# Side-chain swaps in a minibinder against cytochrome c biogenesis protein CcdA

The starting design is an 80-residue minibinder that rests two helices against a largely helical patch of its target, the bacterial cytochrome c biogenesis protein CcdA. All structures and binding outcomes here are computational estimates, and none has been measured.

Target sequence: MEYLLVITTCSSQKEAEAIVDKVLQARLIACANIIPAVQSFFHWKGEISHEQEVVVLMKTQKKHLDELVEWIQVNHSYQVPEIIAIPIVGGNTDYLNWVKEETT

Starting design: GVEDIDEATFERILRRGVLFYESARKKYGPERARRLMRRILERMVREALGEEGDEEKVRRLLEEAMSAAVEEILAELLAQ

Predicted starting complex, target first:
């Protein structure tokens, strides 16, 4: 069984909450954490730009990744949103079993 | 066709497709949203049929799911 931490960055708290609500309803994630008020720094048109953004951390099974990415994409205000996944190499077995149960 | 999976599984596929369509329609409009919904439904249909699903069974069940999703989408529009 493979589990993932999926990360997306939103322009606002309201957007983050709307995305989380949709993907929870779809049972594509078990839970999410929203980290408000992050400062993003990035290359843009030859310069370094910055924006205040919101980070969303989501826990799910690997089998849901492709669909989850599509759901985040269609609910996201950005045309090319940051959506990346990191493997969860292990952890509390009971917690991970709960993630599996809630995303069946 | 629908006879290849249980009714509860079909309803789950339908509900997720329609929910996805609503978000996609707001962002991309109805034509692209329908194409994206079809892709989501196809994935769910293939998963539901598993190893016993051949391409003909996938095609039939997908067409049934698409038809039912369109009916539900239209019914929701009329209920506004």
């Amino acid at each position: 069984m493979e589990y993932l931490l999926v990360i997306t960055t939103c322009s606002s708290q309201k957007e983050a909450e709307a995305i989380v609500d949709k993907v929870l309803q779809a049972r594509l994630i078990a839970c999410a954490n929203i980290i408000p008020a992050v400062q993003s720094f990035f290359h843009w048109k030859g310069e370094i730009s910055h924006e205040q953004e919101v980070v969303v951390l989501m826990k799910t099974q690997k089998k849901h990744l492709d669909e989850l990415v599509e759901w985040i994409q269609v609910n996201h205000s950005y045309q090319v949103p940051e959506i990346i996944a990191i493997p969860i190499v292990g952890g509390n077995t009971d917690y991970l079993n709960w993630v599996k149960e809630e995303t069946t | 066709g629908v006879e290849d999976i249980d009714e509860a599984t079909f309803e789950r596929i339908l509900r997720r497709g329609v929910l996805f369509y609503e978000s996609a329609r707001k962002k991309y409009g109805p034509e692209r949203a329908r194409r994206l919904m079809r892709r989501i439904l196809e994935r769910m249909v293939r998963e539901a049929l598993g190893e016993e699903g051949d391409e003909e069974k996938v095609r039939r069940l997908l067409e049934e799911a698409m038809s039912a999703a369109v009916e539900e989408i239209l019914a929701e529009l009329l209920a506004q």

On the binder's first helix, Leu19 lies against target Trp71, and Phe20 against target Glu70, Trp71 and Val74. Binder Ala24, Lys27 and Tyr28 gather around the same valine. Ser23 hydrogen-bonds to target Asn75, and Lys27 to the target backbone at Gln73, His76 and Tyr78. On the binder's second helix, Arg39 forms a salt bridge with target Glu70, Ile40 meets target Glu67 and Glu70, and Arg43 leans on target Asp66.

Each candidate makes one swap in the best design so far and is compared with that design.

## 1. A24M

The A24M swap is predicted to compromise affinity for the target. Binder Ala24, on the first helix, sets its methyl group against target Val74, whereas the methionine candidate cannot be placed reliably on the target. The space probably suits only a small side chain, and alanine stays.

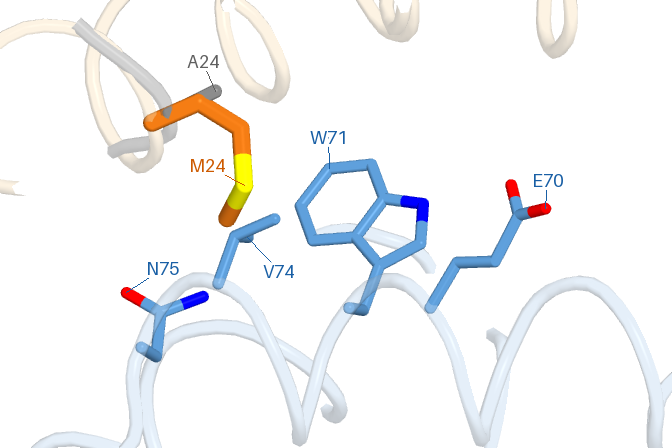
A24M laid onto the earlier design's pose, with the old side chain in gray, the new one in orange and target Glu70, Trp71, Val74 and Asn75 in blue. Only one of the repeated predictions is pictured each time, with dashes for its possible hydrogen bonds; some don't hold up in repeat predictions, and the text doesn't count them.

## 2. R16I

Modelled next is R16I, which appears to impair binding. Arg16, on the binder's first helix, only grazes target Ala26, Leu28, Glu67 and Trp71. Isoleucine could in principle suit these mostly nonpolar neighbours, yet no dependable bound arrangement emerges. The faint original contacts do not explain the loss, and the swap is dropped.

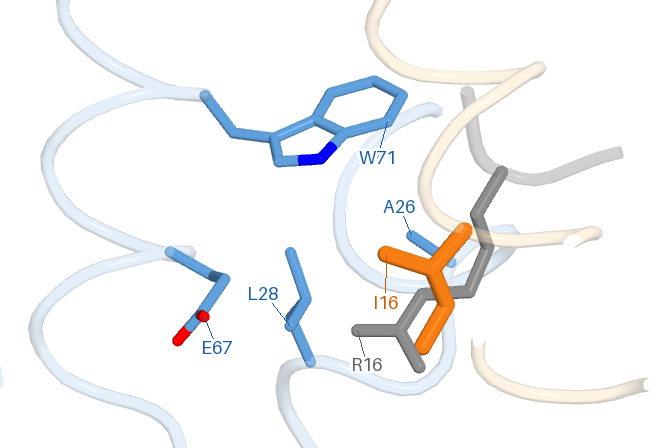
R16I with target Ala26, Leu28, Glu67 and Trp71.

## 3. R39L

Checked computationally, R39L looks like a downgrade. Binder Arg39 pairs its positive charge with target Glu70, which leucine cannot do, and the candidate's position on the target becomes uncertain. The starting design may rely on this salt bridge to steady its second helix, and it keeps the arginine.

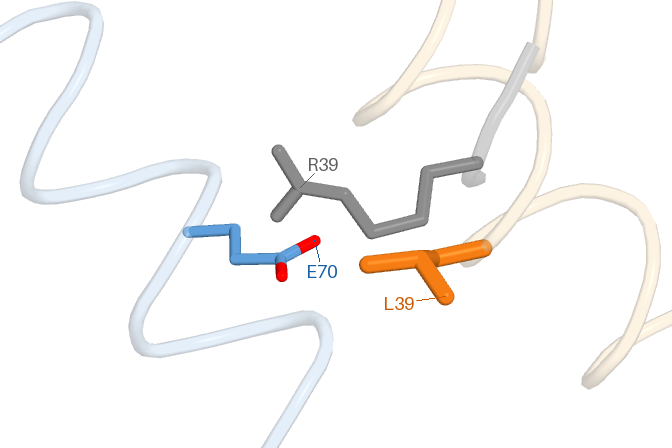
R39L beside target Glu70.

## 4. Y28H

The predicted outcome of Y28H for target engagement is a loss. Binder Tyr28 lays its ring against target Val74, and with histidine there is no convincing complex. A smaller, more polar ring probably covers the valine less well, and tyrosine is retained.

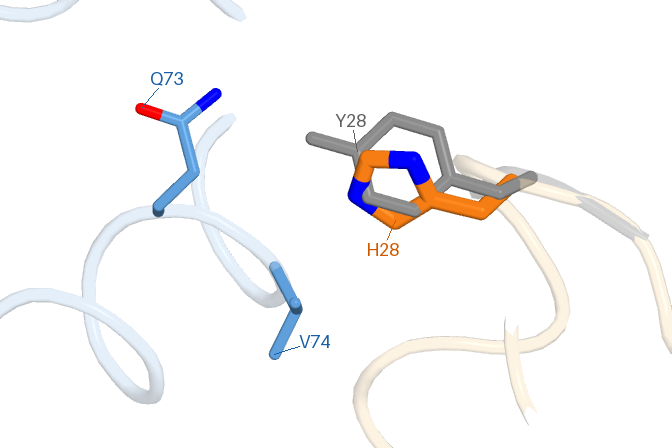
Y28H overlaid on the earlier design's pose, near target Gln73 and Val74.

## 5. F20K

The binder bearing F20K is predicted to underperform the best design so far. Binder Phe20 spans target Glu70, Trp71 and Val74, while the lysine candidate finds no clear seat. Lysine might have paired with the glutamate, but that prospect apparently cannot replace an aromatic face against two hydrophobic residues.

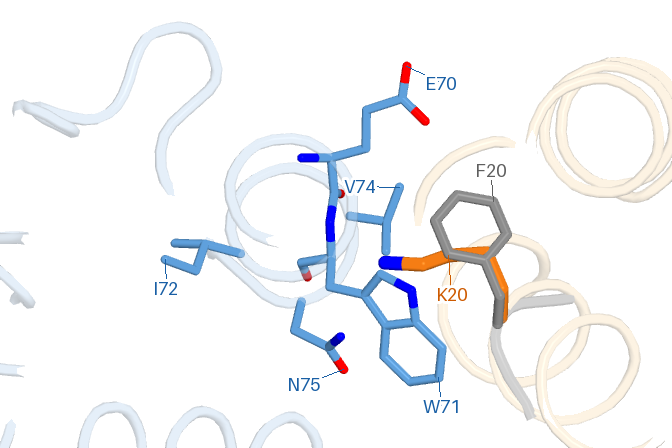
F20K laid onto the earlier design's pose, with target Glu70, Trp71, Ile72, Val74 and Asn75.

## 6. F20W

The F20W swap lowers predicted affinity. Tryptophan preserves the aromatic character that binder Phe20 presents to target Glu70, Trp71 and Val74, yet the modelled complex becomes unreliable. Aromaticity alone seems insufficient, perhaps because the larger double ring does not fit the same space.

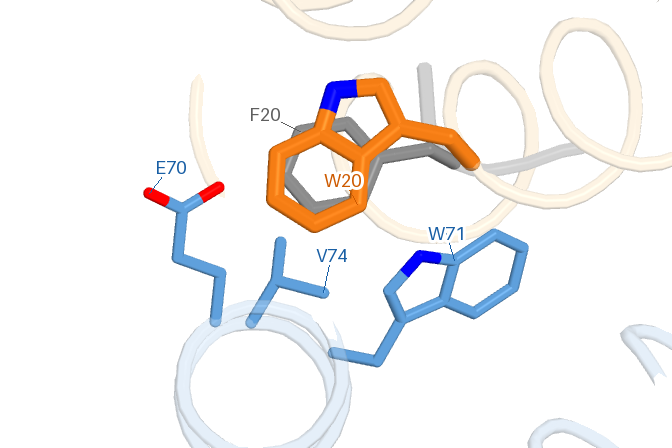
F20W against target Glu70, Trp71 and Val74.

## 7. L19E

When L19E is modelled, it appears to weaken binding. Binder Leu19 offers a nonpolar surface to target Trp71, and the glutamate candidate has no well-defined placement. A carboxylate is plausibly a poor partner for the electron-rich indole ring, and leucine stays.

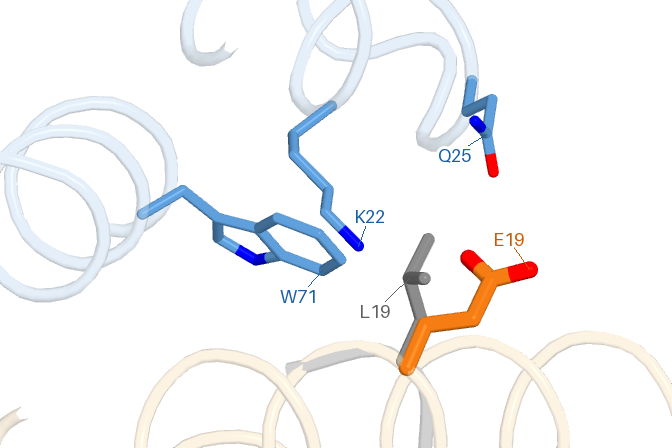
L19E superimposed on the earlier design's pose, with target Lys22, Gln25 and Trp71.

## 8. R16Y

By computation, R16Y looks like a step down. Binder Arg16 has only glancing contact with target Ala26, Leu28, Glu67 and Trp71, and tyrosine leaves the binding mode unresolved. A rigid ring may be hard to accommodate here, though the contacts give no firm reason.

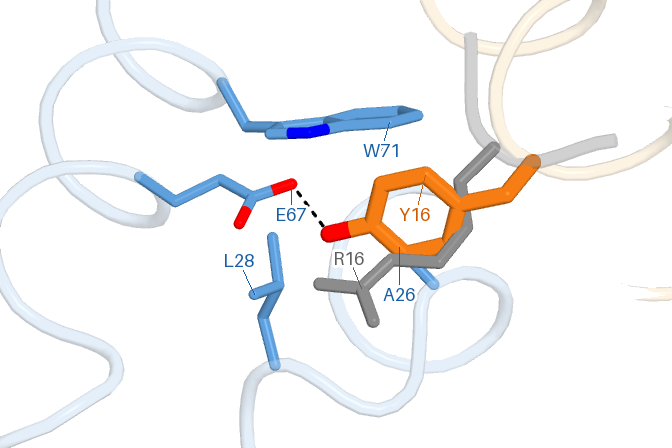
R16Y among target Ala26, Leu28, Glu67 and Trp71.

## 9. F20E

For F20E, the computed result is poorer engagement of the target. The binder gives up the ring that covers target Glu70, Trp71 and Val74, and no trustworthy complex remains. Beyond removing hydrophobic surface, the new glutamate probably repels target Glu70.

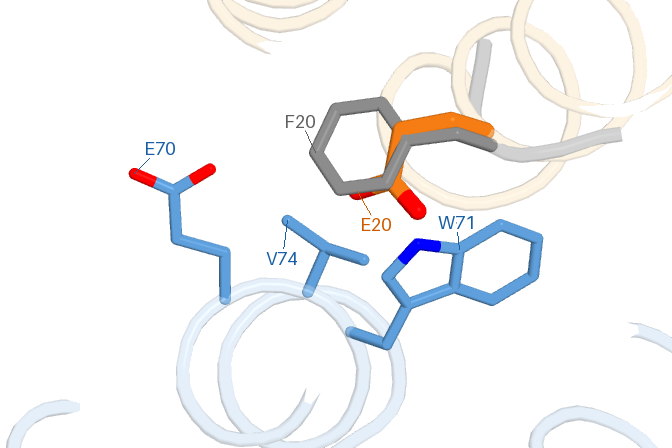
F20E laid onto the earlier design's pose, beside target Glu70, Trp71 and Val74.

## 10. S23F

The binder bearing S23F falls behind the best design so far in the predictions. Binder Ser23 hydrogen-bonds to target Asn75; phenylalanine lacks the hydroxyl, and its candidate settles nowhere with confidence. The lost bond, the added bulk or both could be responsible. The starting design remains the best so far.

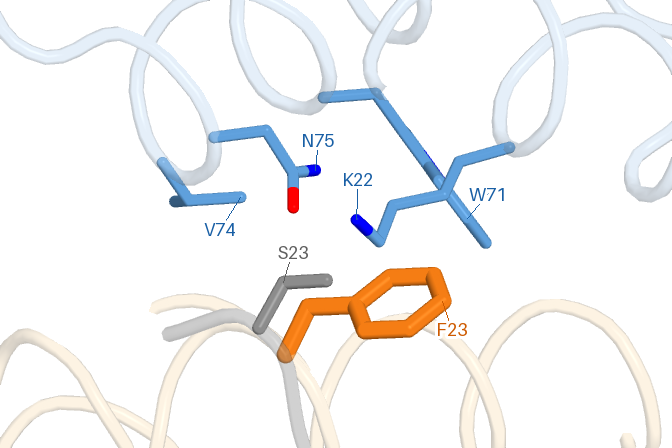
S23F with target Lys22, Trp71, Val74 and Asn75.

## 11. M44R

The M44R swap is predicted to boost affinity for the target. Met44, on the binder's second helix, hardly reaches target Glu67, whereas Arg44 forms a salt bridge with it. The gain likely comes from giving an acidic target residue a long, positively charged partner in place of a neutral one. M44R is carried forward.

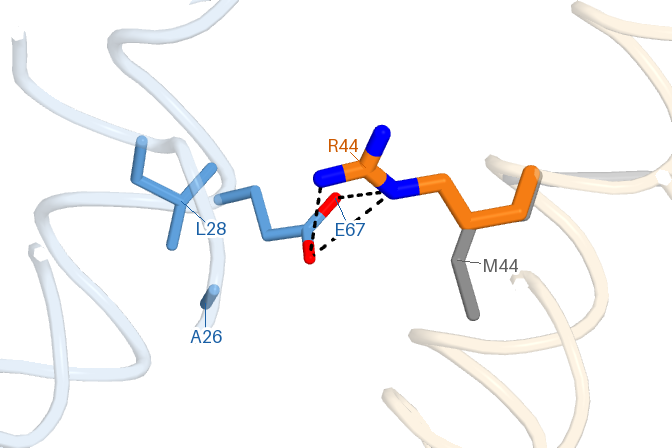
M44R with target Ala26, Leu28 and Glu67.

## 12. Y28Q

Modelled on the design containing Arg44, Y28Q appears to impair binding. The contact between binder Tyr28 and target Val74 gives way to an uncertain placement. Histidine and glutamine both fall short here, which suggests that the broad tyrosine ring is what suits the valine. Tyr28 stays.

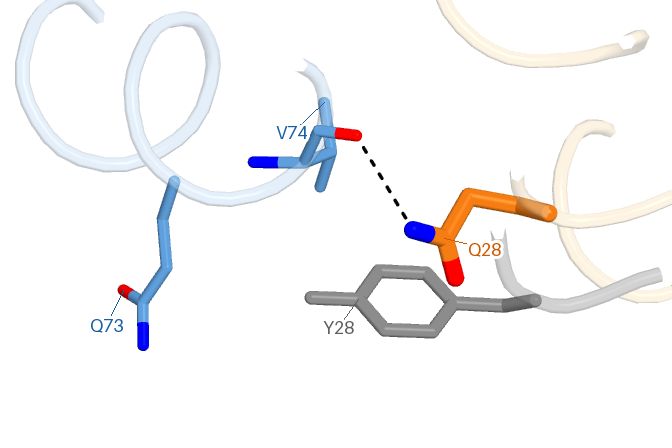
Y28Q near target Gln73 and Val74.

## 13. F20M

Assessed computationally, F20M looks like a downgrade. Methionine is hydrophobic, but putting it where binder Phe20 meets target Glu70, Trp71 and Val74 yields no credible bound structure. A flexible chain probably cannot reproduce the flat surface of the ring, and the swap is not kept.

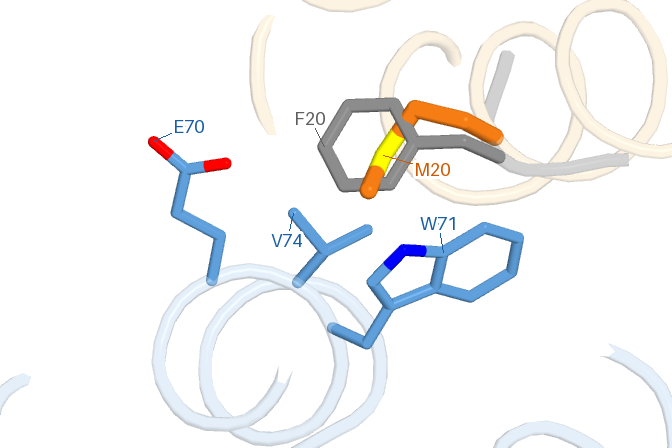
F20M facing target Glu70, Trp71 and Val74.

## 14. R16I

The predicted outcome of R16I, now made alongside Arg44, is a large improvement. In the best design so far, binder Arg16 lies against target Ala26 and Trp71 and hydrogen-bonds to the Ala26 backbone. Ile16 keeps both packing contacts, while binder Arg44 gains a hydrogen bond to that backbone. Binder Arg43 loses a salt bridge with target Glu70.

The same swap is unfavorable in the starting design, which differs only at position 44. A reasonable inference is that Arg44 can take over the backbone bond, as methionine could not, freeing position 16 for a compact hydrophobic side chain. R16I is carried forward with M44R.

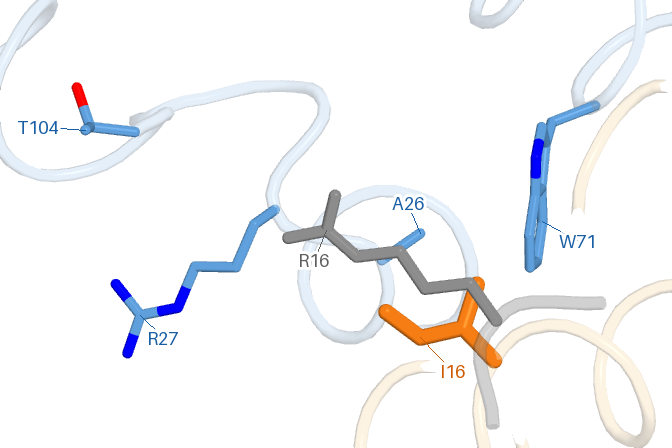
R16I with target Ala26, Arg27, Trp71 and Thr104.

## 15. L19K

The binder bearing L19K is predicted to perform about like the best design so far. Binder Leu19 now touches target Lys22, Gln25 and Trp71; Lys19 stays against Trp71 and hydrogen-bonds to Gln25. Elsewhere, binder Lys27 picks up target Gln79, and binder Ile16 loses target Ala26.

These changes seem to cancel, and leucine is retained. Lysine's longer hydrocarbon stem and positive charge may suit the indole better than glutamate does, although the two swaps are made in different backgrounds.

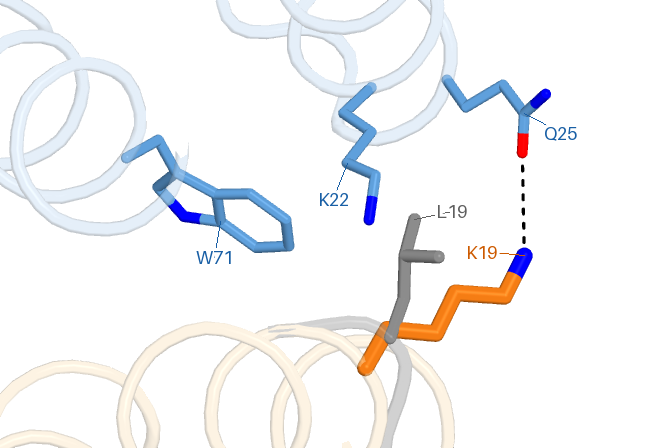
L19K beside target Lys22, Gln25 and Trp71.

## 16. F20V

The F20V swap is expected to compromise affinity. Binder Val20 still touches target Trp71 but loses the contacts that phenylalanine makes with target Glu70 and Val74. Valine appears too short to span the patch, and Phe20 stays.

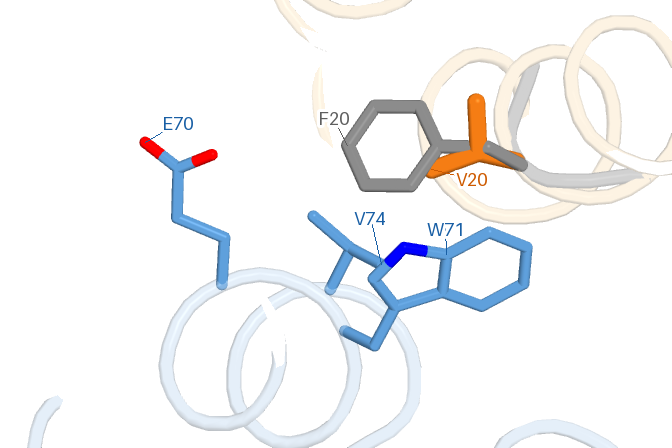
F20V with target Glu70, Trp71 and Val74.

## 17. L36F

The swap modelled here is L36F, and it appears to weaken binding. Leu36, on the binder's second helix, just brushes target Glu70, and phenylalanine makes no consistent contact with the target. So small a change in contacts does not account for the loss. Leucine is kept.

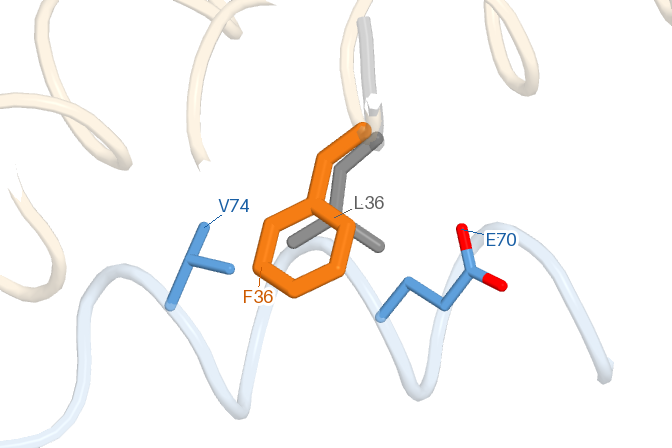
L36F with target Glu70 and Val74.

## 18. E47L

Checked computationally, E47L looks like an upgrade. Glu47, on the binder's second helix, has only marginal contact with target Lys63, and Leu47 holds no lasting contact, so direct interactions do not explain the gain. Removing a negative charge near binder Arg43 and Arg44 might leave them freer to engage the target, but this is conjecture. E47L is carried forward.

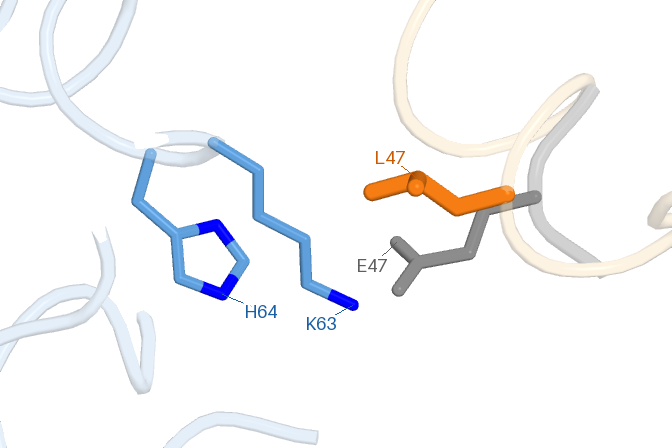
E47L with target Lys63 and His64.

## 19. R43K

The computed outcome of R43K for target engagement is a loss. Binder Arg43 hydrogen-bonds to target His64 and the Lys63 backbone, lies along His64 and Glu67, and forms a salt bridge with Glu67. Lysine keeps the Glu67 contacts and the bond to His64, but loses the backbone bond and the packing against His64. Arginine's flat guanidinium group, able to bond in several directions, seems to supply more than charge, and it stays.

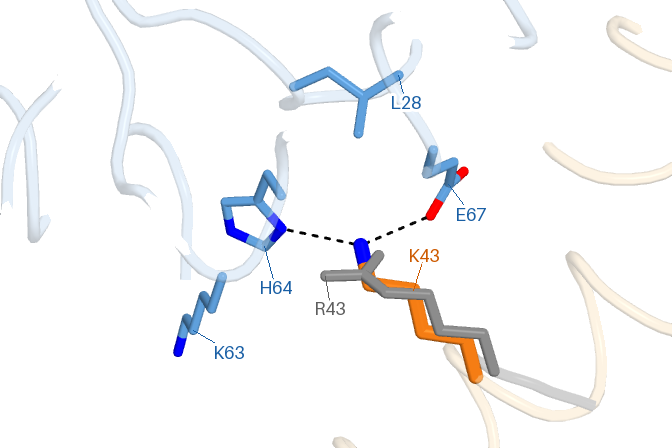
R43K among target Leu28, Lys63, His64 and Glu67.

## The resulting design and the target's preferences

The best design overall is R16I/M44R/E47L. It is predicted to bind far better than the starting design, and its interface is modelled with confidence.

Final design: GVEDIDEATFERILRIGVLFYESARKKYGPERARRLMRRILERRVRLALGEEGDEEKVRRLLEEAMSAAVEEILAELLAQ

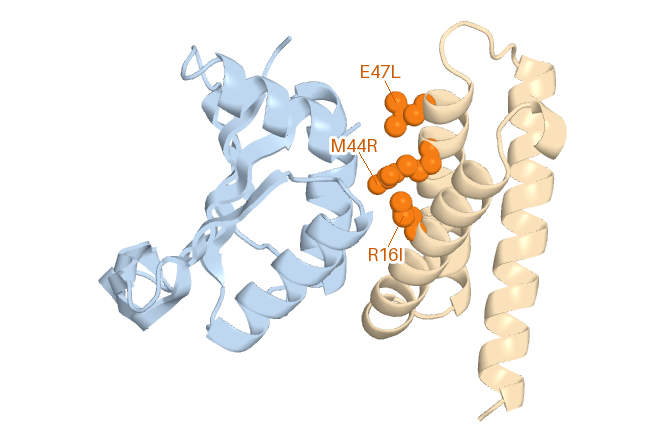
The whole final complex, with the target in pale blue, the binder in pale orange and the side chains changed by R16I/M44R/E47L as orange spheres.

The predictions favor a first helix that fits closely over target Trp71 and Val74. Binder Phe20 is preferred to charged, smaller, more flexible and larger replacements alike. Around the valine, the favored pairing is a small Ala24 with an aromatic Tyr28. Binder Ile16 and Leu19 cover the tryptophan, with lysine tolerated at position 19. Ser23 adds a hydrogen bond to target Asn75, and Lys27, which no candidate varies, bonds to the target backbone.

On the second helix, the predictions favor arginines at binder positions 43 and 44, each combining a salt bridge to target Glu67 with a hydrogen bond to the target backbone, while Ile40 rests against the same glutamate. Leucine is preferred to glutamate at position 47, for reasons that remain unclear. Binder Arg39 appears to matter at the start, although it is not among the final contacts.

The computed results argue against added bulk at binder positions 23, 24 and 36, acidic residues facing target Trp71, smaller polar residues at position 28, and treating lysine as equivalent to arginine at position 43. They also show that a preference can depend on its neighbours: isoleucine at position 16 is favored only once Arg44 is present.